Scientist: The target is a probable molybdenum cofactor guanylyltransferase from Terriglobus: MKPNISGYVLAGGQSSRMGRDKSLLRISGYTLLQMTLHKLEQVCSDVSILCGSETHGEYLAPYGRVVVDRIAASGPLSGLDAALHDAREEWLLIVPVDVPLLPASALRELVSRGISNGKPNVACFDAPGKLQPLPVLLHRSTREVVTQAVQQGRRTLLPVLRDAAEAVCPQGMCVLPAEEITDELTASIWFTNVNTPDDFEAAKELLRTENAFPQRASE

The starting binder is a 67-residue miniprotein: MTEEERLFFEAMDLAEKIGAKSPEGMRIELGFYATVLKRFYPDPEEDPVEVLKRLLEALREYERRLS

The two are predicted to dock like this:
Amino acid sequence: MKPNISGYVLAGGQSSRMGRDKSLLRISGYTLLQMTLHKLEQVCSDVSILCGSETHGEYLAPYGRVVVDRIAASGPLSGLDAALHDAREEWLLIVPVDVPLLPASALRELVSRGISNGKPNVACFDAPGKLQPLPVLLHRSTREVVTQAVQQGRRTLLPVLRDAAEAVCPQGMCVLPAEEITDELTASIWFTNVNTPDDFEAAKELLRTENAFPQRASE
Amino acid sequence: MTEEERLFFEAMDLAEKIGAKSPEGMRIELGFYATVLKRFYPDPEEDPVEVLKRLLEALREYERRLS
């Protein structure tokens, strides 16, 4: 049975929401957006697309349910605010569209860890030496802190997530070291951002020695 | 839904099932995504339906070995 989680794909970074739509970047017959939506459908009870504007929402509406930012601001916090006001479930899972190598199994572990004691929480990964503010599991009770941060013009995710966590959980943020669930190299690959064709080429190079599937015999 | 899309999401579902079982399974799931990126981006040089059929067969074999 899937947990009662409202899933959200954060489509594109704030700086590129109107100018460049990496969510529609294609891998053969399907987009990064479709891949990401499918991963969330395996983990969440409902899934929606976070868009920075009505215009962007119109482009993405053929792919799923769209939720548009409530507050016109730069950065992903506006998307988190929109998700927190939209969520139909107690918990939210918010995933960026630009990490196609992050598996659904990793998302499932983040959810399991974040909801394990049944109390409000904020959960994210630590991937070798760096906190990853996305993907993030949020309890809906963090809404007020996130909304106030957006209204105050704050733009940096991690400090706001820490403040939100402190407001709802005495121990602060729940941080899941990715090395607890996989090896260090695999963990570092999960968070490879793919925004341009050059990023894809770099990602393919990083993965050359870790491919477990059949390859040409001479290679 | 096209045959390519059907095969892709079928393979993705199986890869995710395998990934849920163990750290080895998680590496296999990553390998699936890496292979898709390698073989299909920016444009496939091979018949994507045939590549996906082979990937799906490999995933079924991994599932059998891990069960």

Where do they meet?

Colleague: The binder's three helices face a site formed by target helices and loops, including residues 26–42, 100–109 and the C-terminal region. Every structure and binding change here is computed, with no measurement to confirm it.

Scientist: Is E to A at position 29 worth synthesizing for tighter binding?

Colleague: No, it is predicted to bind worse. In helix 2, E29 rests against target P103 and hydrogen-bonds to S105 and the A104 backbone. Alanine's side chain cannot accept hydrogen bonds, which may explain why the variant has no reliable placement.

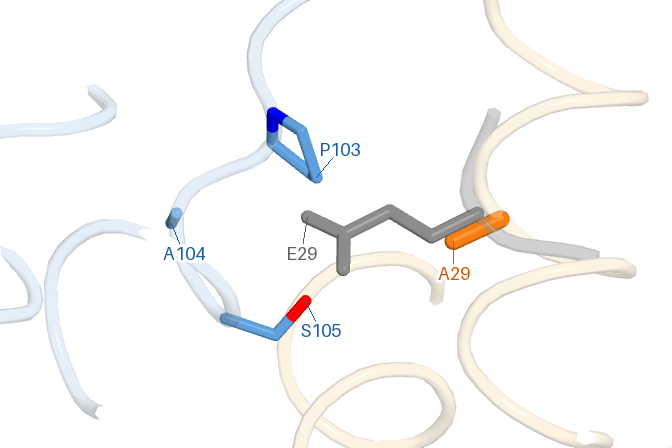
E to A at position 29, overlaid on the parent pose, with the old side chain gray, the new one orange and target P103, A104 and S105 blue. In every panel, a dashed line is a polar contact in that particular model; some don't hold up in repeat predictions, and the text doesn't count them.

Scientist: Does G to H at position 19 compromise binding?

Colleague: Yes, severely, in the prediction. G19, in helix 1, only grazes target S105, and with histidine the binding arrangement becomes uncertain. There is probably too little room for a ring.

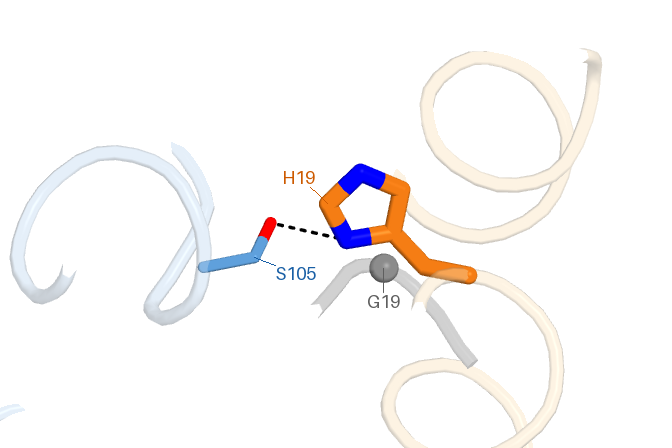
G to H at position 19, beside target S105.

Scientist: Is M to L at position 12 harmful or helpful?

Colleague: Harmful, as modelled. From helix 1, M12 reaches target M35, H38 and K39, while leucine keeps only H38. Binder D13 also loses its hydrogen bond to Q42. Despite new packing elsewhere, the shorter, branched chain seems a poorer fit than flexible methionine.

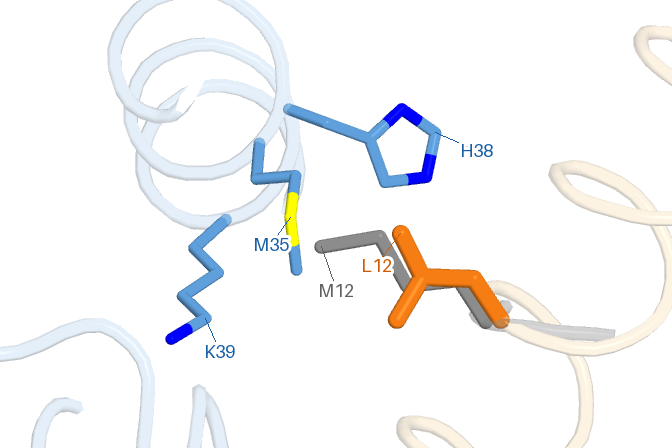
M to L at position 12, with target M35, H38 and K39.

Scientist: Is Y to R at position 41 worth making?

Colleague: Probably not; predicted binding looks unchanged. Y41, in the loop after helix 2, lies against target P197 and F200, and its backbone hydrogen-bonds to K204. Arginine makes no lasting contact, but the binder shifts, and gains by its F9 and E16 may offset the losses.

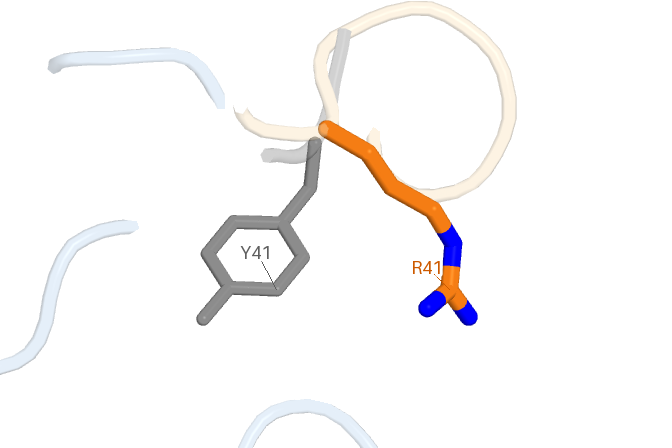
Y to R at position 41, with the parent overlaid on the new pose.

Scientist: Does F to I at position 8, with R to E at position 54, compromise binding?

Colleague: No, it's a predicted improvement, and this variant becomes the parent sequence. In helix 1, F8 touches target Y30 and M35, while isoleucine keeps only Y30. Position 54, in helix 3, has no stable contact either way. Binder F9 and E29 gain hydrogen bonds involving backbone, to H38 and S105 respectively, while D13 loses Q42. Neither change can be credited alone.

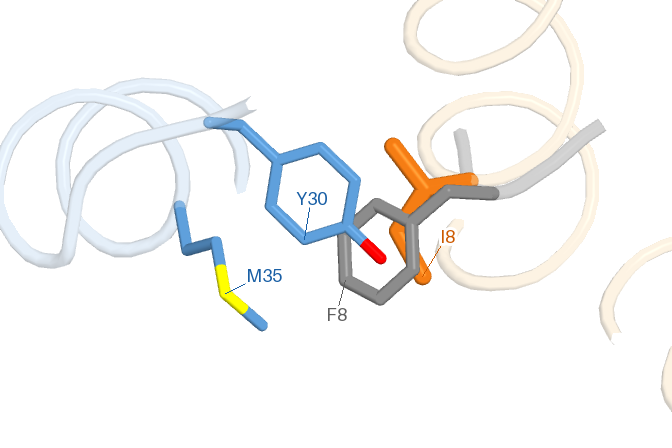
F to I at position 8, with target Y30 and M35.

Scientist: Is M to F at position 26 harmful or helpful?

Colleague: Very harmful, by prediction. M26, in helix 2, nestles among target S105, I181 and W190. Phenylalanine yields no trustworthy pose, suggesting that a rigid ring cannot follow methionine's path.

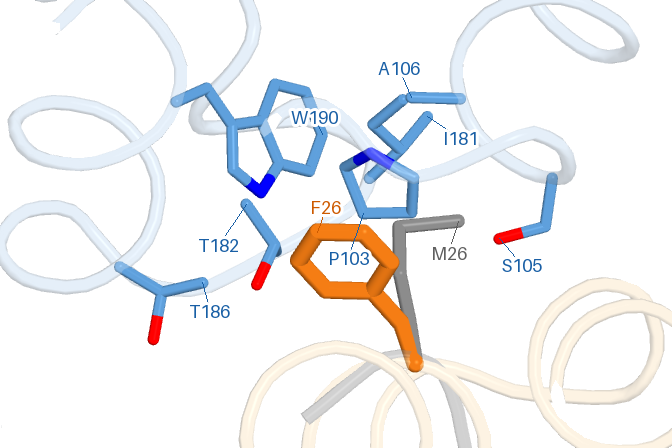
M to F at position 26, overlaid on the parent pose near target S105, I181 and W190.

Scientist: Would P to Q at position 23 be worth synthesizing?

Colleague: Probably not; computed binding is about the same. P23, in helix 2, brushes target I181. Glutamine packs against it, and binder R27 gains a salt bridge to E210. The contacts don't explain why no benefit follows.

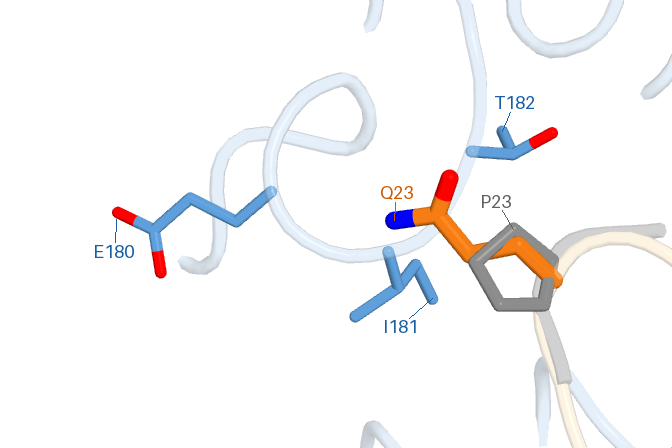
P to Q at position 23, beside target E180, I181 and T182.

Scientist: Does Y to S at position 62 compromise binding?

Colleague: No, it is expected to match the parent sequence, which stays. Y62, in helix 3, leans on target F213. Serine loses that contact, while binder D13 regains its bond to Q42. This ring appears dispensable.

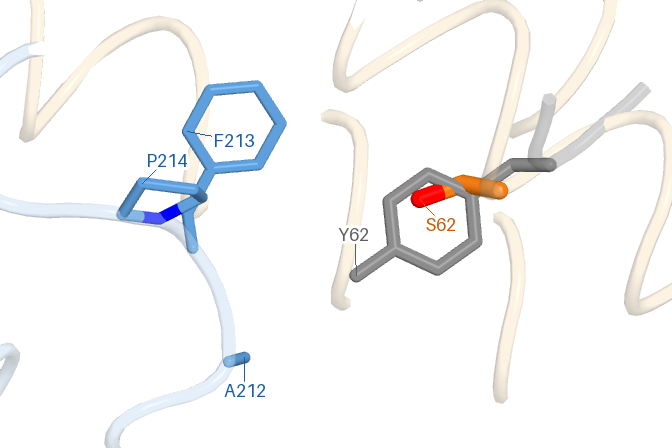
Y to S at position 62, with target A212, F213 and P214.

Scientist: Does L to K at position 59 hurt or help?

Colleague: It is predicted to hurt badly. L59, also in helix 3, sits against target F213, and with lysine the binder has no dependable placement. A charged group probably suits this hydrophobic spot poorly.

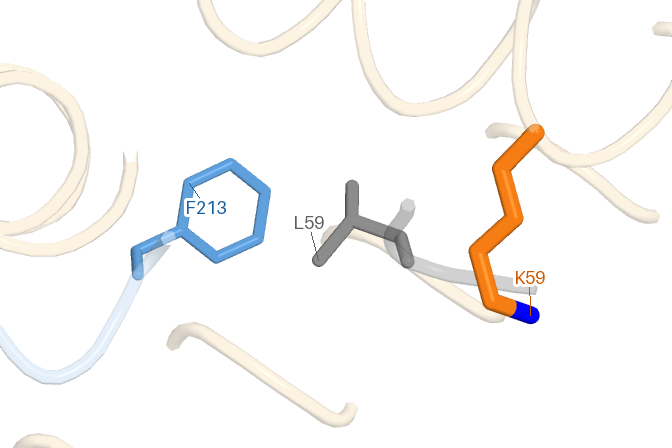
L to K at position 59, overlaid on the parent pose beside target F213.

Scientist: Is M to F at position 26, with Y to E at position 41, worth making?

Colleague: No, predicted binding is far worse. The binder shifts, and F26 meets target T186, I189 and L207 instead of S105, I181 and W190. E41 gives up tyrosine's packing on L25 and F200, and binder E4 loses its hold on G29 and Y30. F26 already fares badly alone, so glutamate's share is unclear.

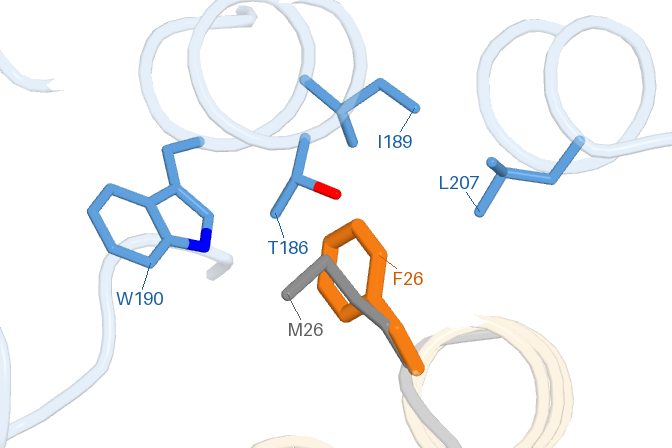
M to F at position 26, with the parent overlaid on the new pose near target T186, I189, W190 and L207.

Scientist: Does D to L at position 13 compromise binding?

Colleague: Yes, heavily, as modelled. D13, in helix 1, hydrogen-bonds to target H38. Leucine cannot replace that polar link, plausibly the reason no convincing arrangement emerges.

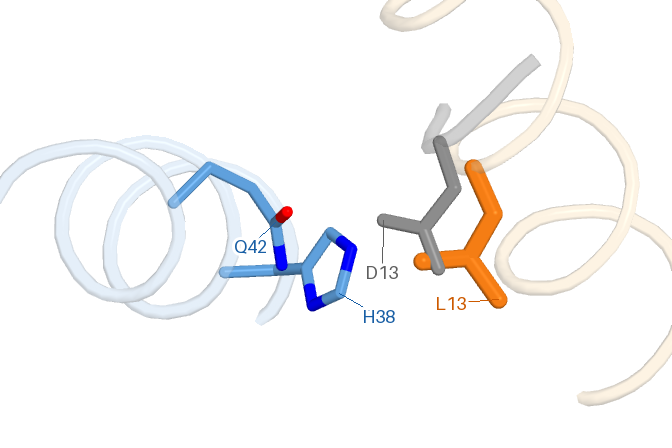
D to L at position 13, with target H38 and Q42.

Scientist: Is A to E at position 20, with Y to E at position 41, harmful or helpful?

Colleague: Very harmful, the prediction says. A20, in helix 1, skims target S105, whereas glutamate forms a salt bridge with R108. But E41 again forfeits L25 and F200, and binder E4 loses S28 and Y30. Arginine is tolerated at 41, so losing the ring seems an insufficient explanation. Negative charge there is a suspect, though neither change is isolated.

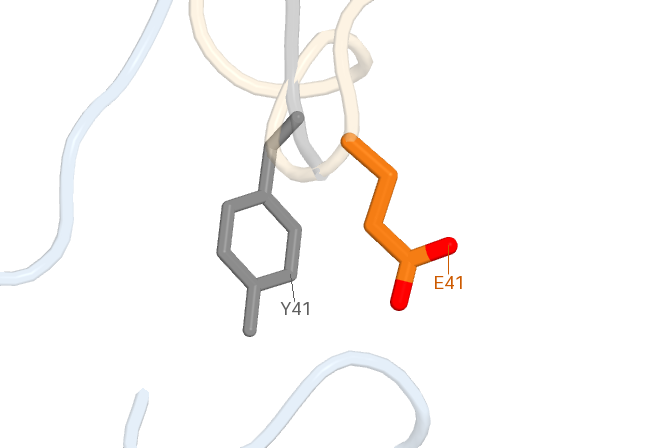
Y to E at position 41, with the parent overlaid on the new pose.

Scientist: Is L to Q at position 59 worth synthesizing?

Colleague: No, it is expected to bind far worse. Replacing the leucine against target F213 again leaves the pose uncertain. Glutamine is uncharged, so the problem it shares with lysine is probably polarity, which could also loosen the binder's own core.

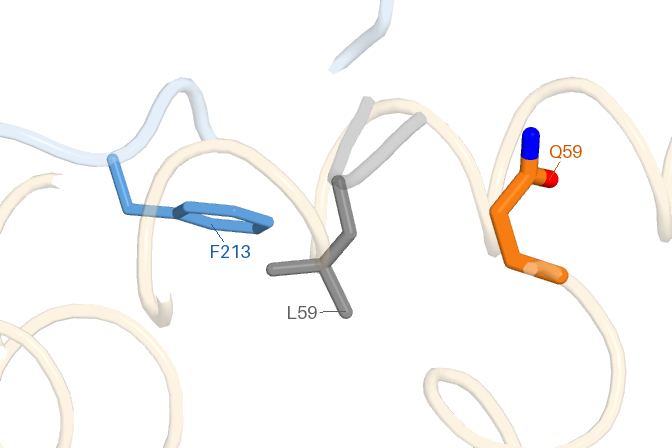
L to Q at position 59, overlaid on the parent pose beside target F213.

Scientist: Does L to F at position 30 compromise binding?

Colleague: No, it's a large predicted improvement, and becomes the parent sequence. In helix 2, L30 contacts target L101, T186 and I189. Phenylalanine gives up L101, keeps the others and adds W190, L207 and E210. Binder L37 also trades I27 for A203 and K204. The larger ring seems to fill this mostly hydrophobic pocket better.

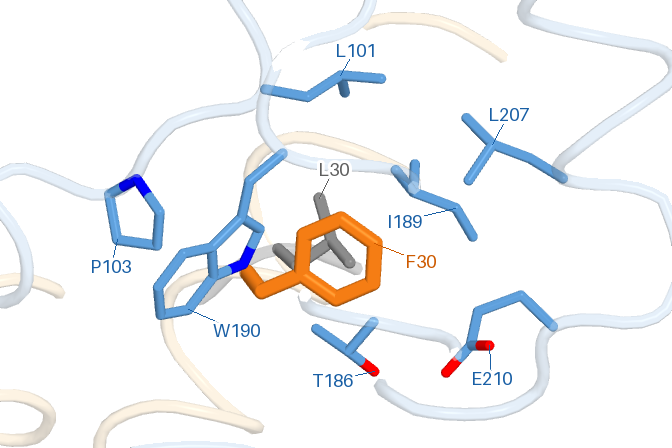
L to F at position 30, among target L101, T186, I189, W190, L207 and E210.

Scientist: Is P to L at position 44 harmful or helpful?

Colleague: Strongly harmful, as computed. P44, in the loop before helix 3, has only glancing contact with target S28, yet leucine leaves no credible pose. That contact explains little; proline may hold the loop in shape.

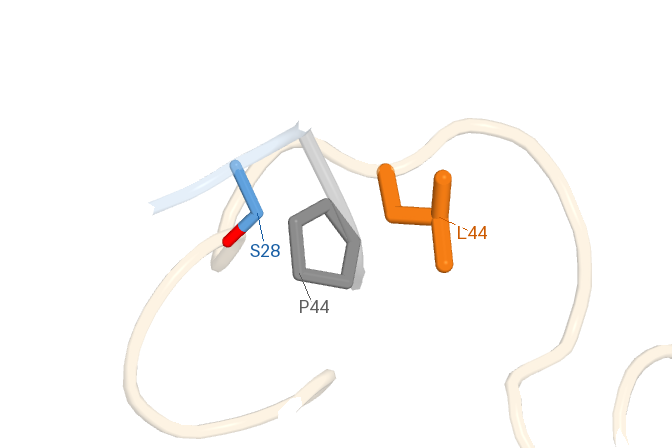
P to L at position 44, overlaid on the parent pose near target S28.

Scientist: Which design comes out best?

Colleague: The one carrying I8, F30 and E54, predicted to bind far better than the start: MTEEERLIFEAMDLAEKIGAKSPEGMRIEFGFYATVLKRFYPDPEEDPVEVLKELLEALREYERRLS

Its modelled interface is confident, and E54 now forms a salt bridge with target R216.

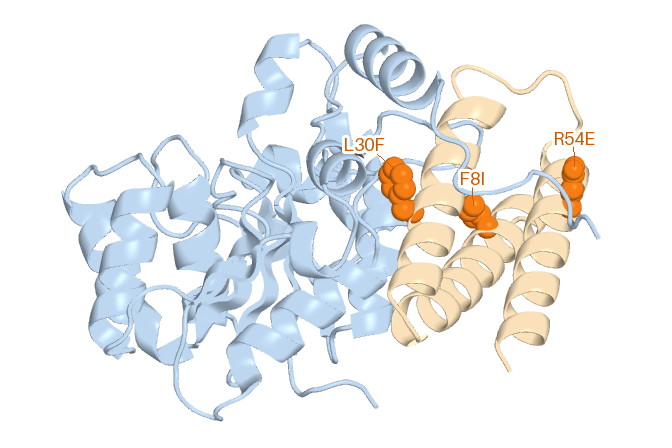
The final complex, with the target pale blue, the binder pale orange and changed side chains as orange spheres.

Scientist: So what does this target want from a binder?

Colleague: The predictions favor a hydrophobic center with polar anchors. That means aromatic F30 against target I189, W190 and L207, flexible methionines at 12 and 26, and nonpolar L59 against F213. Binder D13 supplies a hydrogen bond to H38, and E29 bonds to A104 and S105. I8 and E54 are favored as a pair, while positions 23 and 62 tolerate the changes tried.

The predictions argue against bulk at 19, a ring at 26, polar residues at 59, stripping the carboxylates from 13 or 29, and replacing P44. Glutamate at 41 is also doubtful, though it appears only alongside other changes.